User: The target is a DUF3253 domain-containing protein from leotiomyceta: MPTPQNPLHTHLIRLLDARAYPKTICPSEVARALSASELQALDASEWRDVMPAIREAVWEMRDRGEVEIMQRGEVLGSEVGLEDVRGPIRVRLVRGNES

The starting nanobody is: AVQLQASGGGFVQPGGSLRLSCAASGFPFSLRAMGWFRQAPGKEREFVSAISMVFGFTYYADSVKGRFTISRDNSKNTVYLQMNSLRAEDTATYYCARYKELSGGYYSPADGYDVWGQGTQVTVSS

Computed backbone of the complex, before any changes:
């Protein structure tokens, strides 16, 4: 049986798909897109509670080659793990990843 | 209080199947990665399987790939381990565990669990 879809999955994919390359999103855009009912379904008190899950999902996508993670205008190298990162990040789909 | 309750263990013959369940309470289950571990008498605890929270990606120890399937049902706050084609070496106490909250990605499914359930015994013998 398939695992039920997490609303964070839906918002993350939607926002990434809607942001034209080379523009980026920040993880907080995904969190702030949650409705009150979606927050309740996730047992979250406020949007900040979901930030760790979104960041983990972003790194999973990066490790699969689906997104680039950026800081200060530069793409982070593939060897950089999430624990190694300090400060705000930006995320975008890899250009031409389907070809 | 944060609790993980594993169940579904039992006695089964080689080649048989069991389904383990782990009911979670006291935390936002949908926001945490979950894992299964096992420990046989006299051996170190070993990683069996893990499942991520947002995309539901699954990870397996080589010894169980193709035989075991991890899944989760966020509406029931429960993670499952379907164990097929069981062998004597699968005999162990099985534990579910909650992955720590990182400010970050999931890079080591075998390490980093911060809450552990009580185990459920699986015994595979003819």

How does it sit on the target?

Expert: All structures and outcomes here are computed predictions, with no binding measurements behind them. Numbering is sequential along each chain.

The binder's CDR2 lies across target helices. Its Val54 and Phe55 cover a largely hydrophobic patch, while its Ser52 and Phe57 meet target Glu60. Binder Ser30 and Met53 form backbone hydrogen bonds to target Asn6. In CDR1, Pro28 and Leu31 rest around target Leu42 and Asp43, and in CDR3, Glu101 touches target Pro52.

User: Would binder Tyr107 to Phe be a gain or a loss for binding?

Expert: A large predicted loss. This CDR3 tyrosine has no stable target contact, yet without its hydroxyl the binder cannot be placed reliably. The contacts do not explain why.

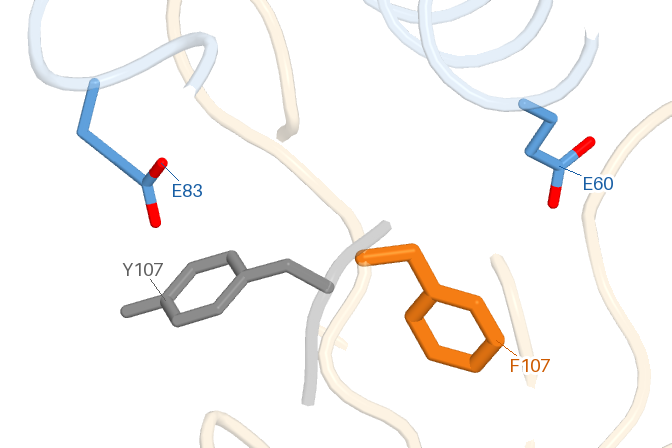
Tyr107 to Phe, overlaid on the reference pose, with the old side chain gray, the new one orange, and target Glu60 and Glu83 blue. Only one of the repeated predictions is pictured each time, with dashes for its possible hydrogen bonds; the description keeps to bonds found in a majority of the models.

User: Explain briefly how binder Gly104 to Ala changes binding.

Expert: It sharply erodes predicted binding. The CDR3 glycine only grazes target Leu82, and the variant's placement is uncertain. The loop may need a backbone shape that glycine adopts more easily.

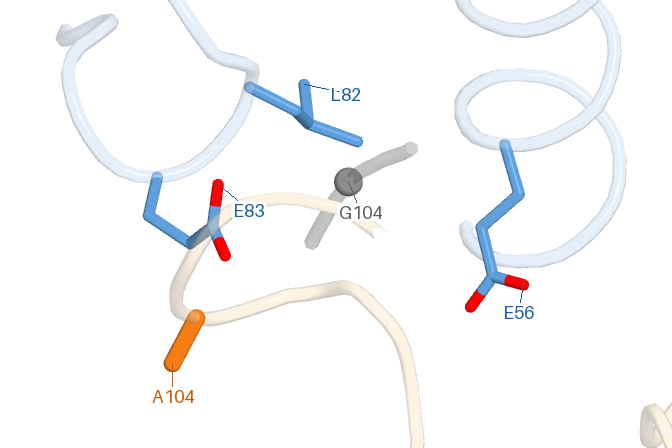
Gly104 to Ala, overlaid on the reference pose, with target Glu56, Leu82 and Glu83.

User: What's binder Pro28 to Arg likely to do to binding?

Expert: It is expected to diminish it. Proline rests against target Asp43, whereas arginine gives no dependable pose, despite a charge that might suit aspartate. Proline's rigidity may help shape CDR1.

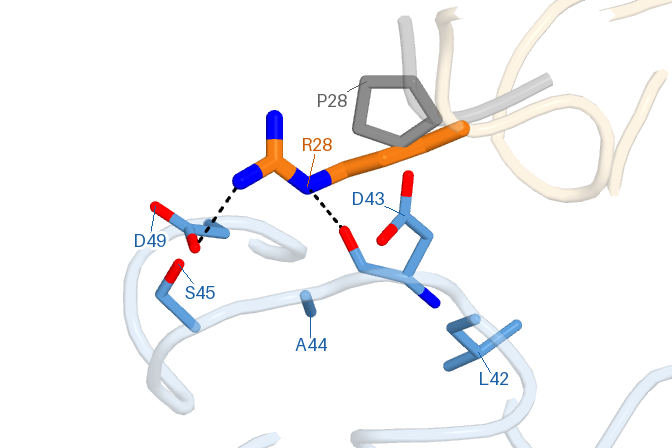
Pro28 to Arg, with target Leu42, Asp43 and Asp49.

User: True or false: with binder Leu31 to Val, binding falls below the reference, our best design so far.

Expert: True, it is predicted to bind far less well. Leucine packs against target Leu42 and Val50, and valine leaves the pose unresolved. The shorter side chain may not reach that hydrophobic pair.

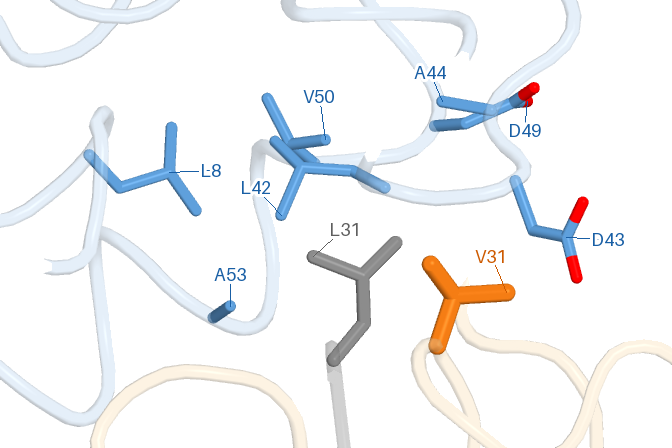
Leu31 to Val, with target Leu42, Val50 and Ala53.

User: Would binder Leu31 to Tyr be a gain or a loss?

Expert: A large predicted loss, again without a reliable pose. Together with valine, this suggests that the site by target Leu42 and Val50 fits leucine's particular size and shape.

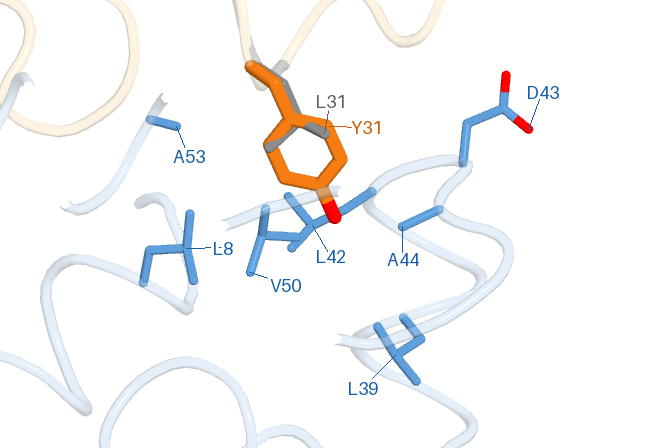
Leu31 to Tyr, overlaid on the reference pose, with target Leu8, Leu42 and Val50.

User: How does binder Ser52 to Lys change binding?

Expert: It severely erodes modelled binding. Serine hydrogen-bonds to target Glu60, while the lysine variant has no convincing placement. Its charge is complementary, but its length probably fits poorly.

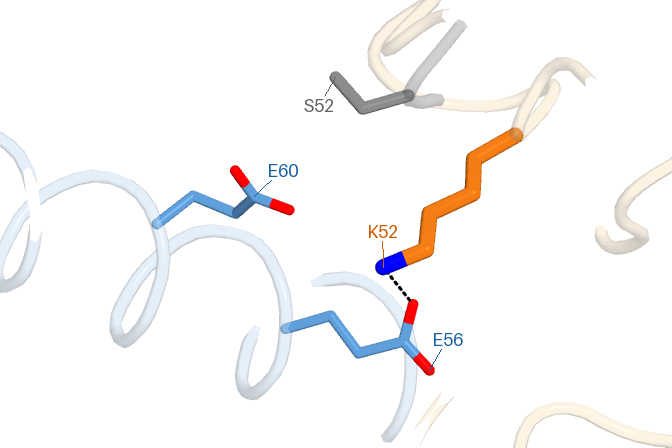
Ser52 to Lys, with target Glu56 and Glu60.

User: What's binder Phe55 to Leu likely to do?

Expert: Diminish binding, by the prediction. Phenylalanine spans target His9, Leu12, Ile13, Ala57 and Met61. With leucine the pose becomes uncertain, so being hydrophobic seems insufficient here.

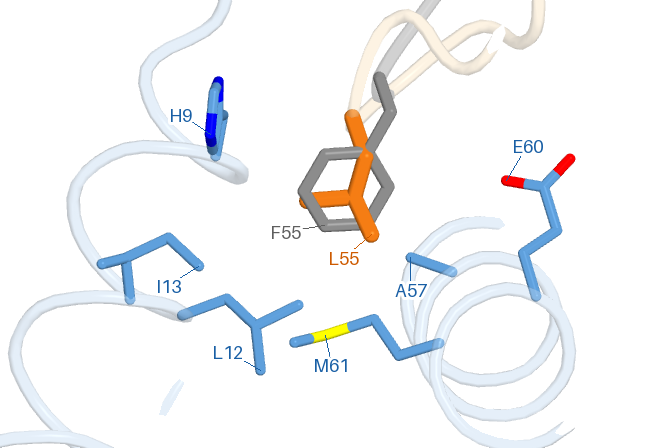
Phe55 to Leu, with target His9, Leu12, Ile13, Ala57 and Met61.

User: True or false: with binder Phe55 to Met, the nanobody no longer binds as well as the reference.

Expert: False; it is predicted to bind better, and becomes the reference. Methionine keeps target His9, Ala57 and Met61 but gives up Leu12 and Ile13, and binder Glu101 leaves target Pro52. A flexible, unbranched chain may settle into this patch more comfortably than a ring or branched leucine.

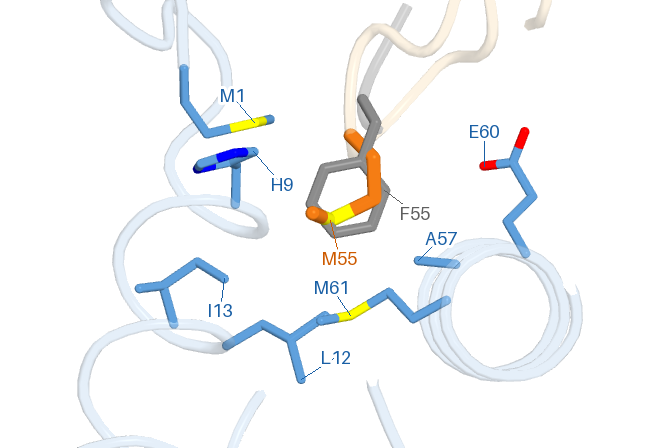
Phe55 to Met, with target His9, Leu12, Ile13, Ala57 and Met61.

User: Would binder Tyr106 to Asp be a gain or a loss?

Expert: Neither one: predicted binding is about the same, so the reference keeps tyrosine. That CDR3 residue only brushes target Glu83, and aspartate makes no lasting contact, so little seems at stake in this design.

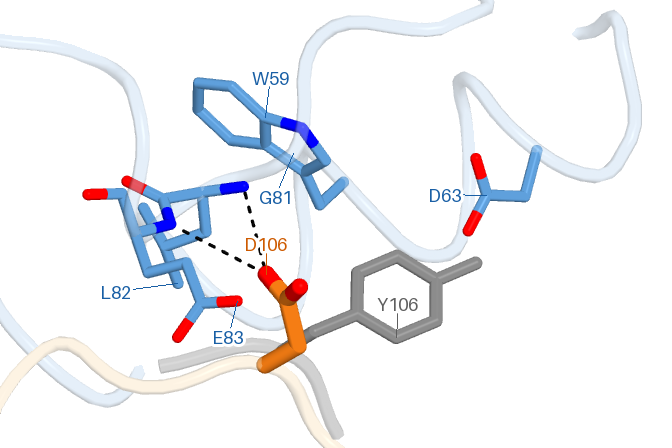
Tyr106 to Asp, with target Trp59, Leu82 and Glu83.

User: Explain briefly how binder Met53 to Ala changes binding.

Expert: It boosts predicted binding, and the mutation is carried forward. Methionine's packing against target Ala53 and Glu56 disappears, but the backbone bond to target Asn6 survives. Binder Glu101 regains target Pro52, and binder Leu102 reaches target Leu82. A smaller side chain may let CDR3 settle closer.

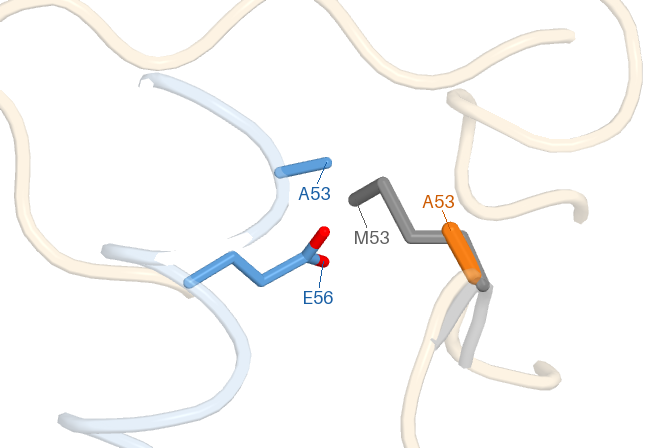
Met53 to Ala, with target Ala53 and Glu56.

User: What's binder Tyr107 to Arg likely to do?

Expert: It is expected to enhance binding, making this the new reference. By now the tyrosine packs against target Glu56 and Glu60, whereas arginine has no persistent contact. Binder Leu102 trades packing against target Glu56 for a backbone hydrogen bond to it, and also meets target Pro52. Binder Tyr106 loses a backbone bond to target Glu83 and leans on target Glu60. The benefit therefore looks indirect, through a rearranged CDR3.

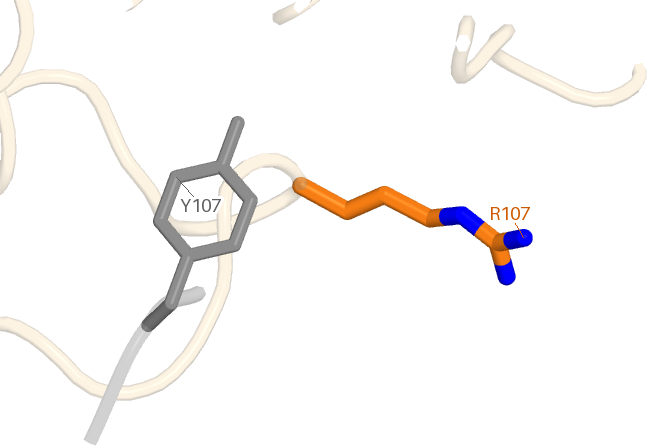
Tyr107 to Arg, with the previous binder overlaid on the new pose and no target residue near enough to draw.

User: True or false: binder Met55 to Tyr leaves binding weaker than the reference.

Expert: True, far weaker in the prediction. Both side chains touch target His9, Ala57 and Met61, so the contacts alone give no explanation. A rigid ring with a polar hydroxyl may suit this mostly nonpolar patch poorly.

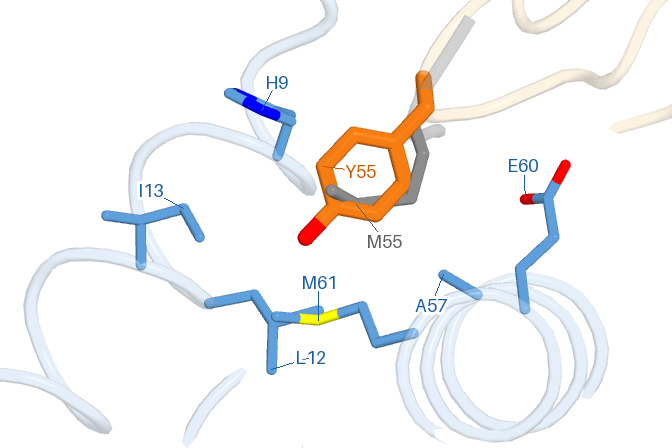
Met55 to Tyr, with target His9, Ala57 and Met61.

User: Would binder Pro28 to Leu be a gain or a loss?

Expert: A predicted loss. Leucine lies against target Asp43 just as proline does, which suggests that proline's backbone constraint matters beyond the contact itself.

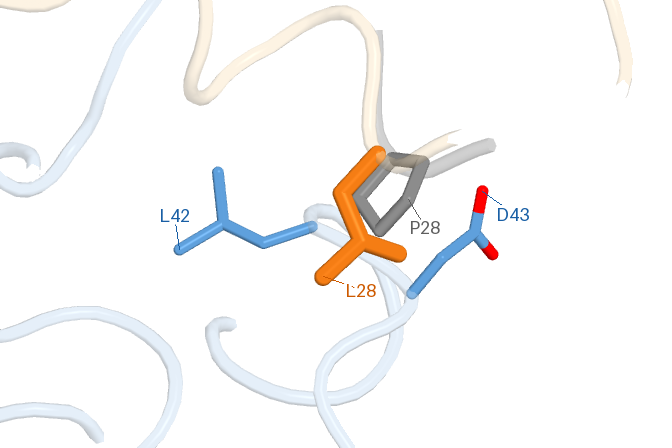
Pro28 to Leu, with target Leu42 and Asp43.

User: How does binder Ala53 to Tyr change binding?

Expert: It greatly erodes computed binding. Tyrosine keeps the backbone bond to target Asn6 and adds packing against target Ala53, but the pose shifts. Binder Leu31, Tyr59 and Glu101 lose contact with target Val50, Glu60 and Pro52, respectively. New contacts from binder Phe57 and Tyr106 apparently cannot compensate. Bulk here probably pushes the binder out of position.

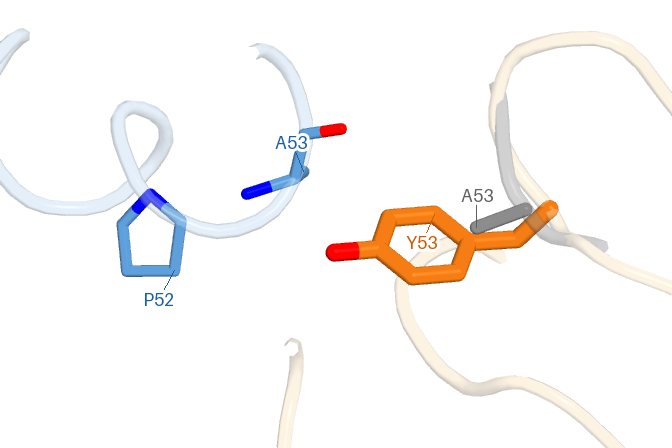
Binder Ala53 to Tyr, with target Pro52 and Ala53.

User: What's binder Pro28 to Thr likely to do?

Expert: Diminish predicted binding. Threonine retains the packing against target Asp43 and adds a hydrogen bond to its backbone, but binder Leu31 loses target Leu42. This again fits proline holding CDR1 in shape.

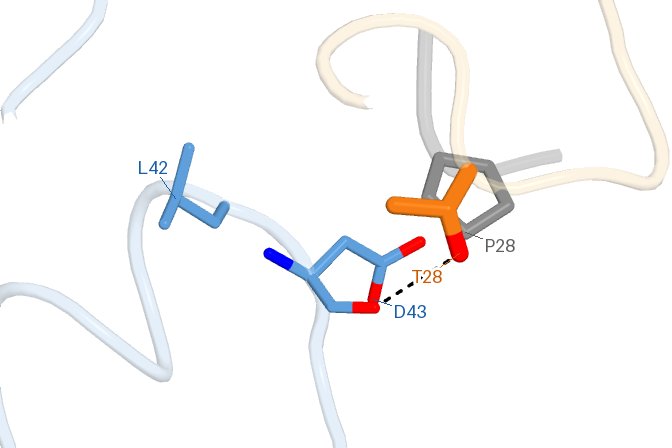
Pro28 to Thr, with target Leu42 and Asp43.

User: True or false: with binder Val54 to Tyr, the nanobody no longer binds as well as the reference.

Expert: True, it is modelled to bind much less well. Valine nestles among target Leu8, His9, Ala53 and Ala57. Tyrosine yields no trustworthy pose, probably because its ring overfills that space.

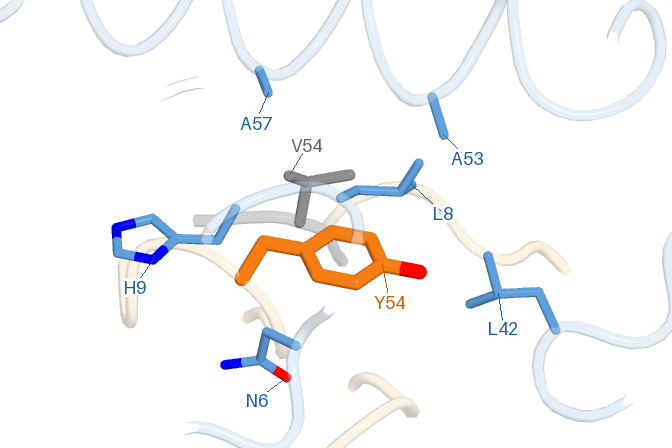
Val54 to Tyr, with target Leu8, His9, Ala53 and Ala57.

User: Would binder Ser52 to Tyr be a gain or a loss?

Expert: A large predicted loss. Tyrosine preserves the hydrogen bond to target Glu60 and also packs against it, while binder Phe57 gains target Met61. However, binder Leu102 loses its bond to target Glu56 and its contact with target Leu82, and binder Tyr106 leaves target Glu60. As with lysine, size seems the problem, here perhaps by crowding CDR3.

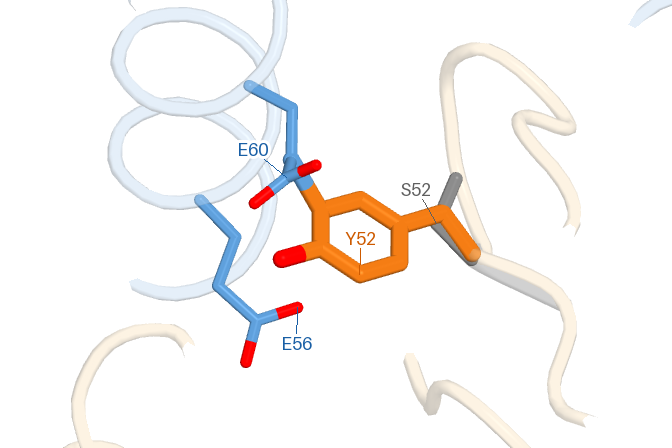
Ser52 to Tyr, with target Glu56 and Glu60.

User: Which variant ranks highest overall?

Expert: The binder combining Phe55 to Met, Met53 to Ala and Tyr107 to Arg. It ranks far above the start, with a confidently predicted interface.

Its sequence is: AVQLQASGGGFVQPGGSLRLSCAASGFPFSLRAMGWFRQAPGKEREFVSAISAVMGFTYYADSVKGRFTISRDNSKNTVYLQMNSLRAEDTATYYCARYKELSGGYRSPADGYDVWGQGTQVTVSS

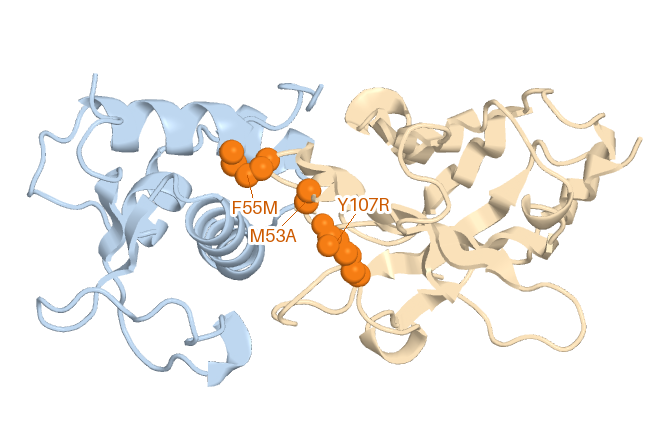
The final complex, with the target pale blue, the binder pale orange and the side chains that differ from the start as orange spheres.

User: What does this target want from a binder?

Expert: The predictions favor closely fitting hydrophobic side chains: binder Leu31 against target Leu42, Val50 and Ala53, and binder Val54 and Met55 around target His9 and Ala57. Beside them, they favor the binder's small Ser52 and Ala53, which hydrogen-bond to target Glu60 and, through the backbone, target Asn6. Binder Phe57, Tyr59 and Tyr106 also surround target Glu60, while binder Glu101 and Leu102 cover target Pro52.

They also favor binder Pro28, Gly104 and Arg107, probably for loop shape. They argue against shortening binder Leu31, putting leucine at binder position 55, or placing lysine at 52 just to match a charge. Tyrosine is best avoided at binder positions 31 and 52 through 55, where fit appears to matter more than added contact.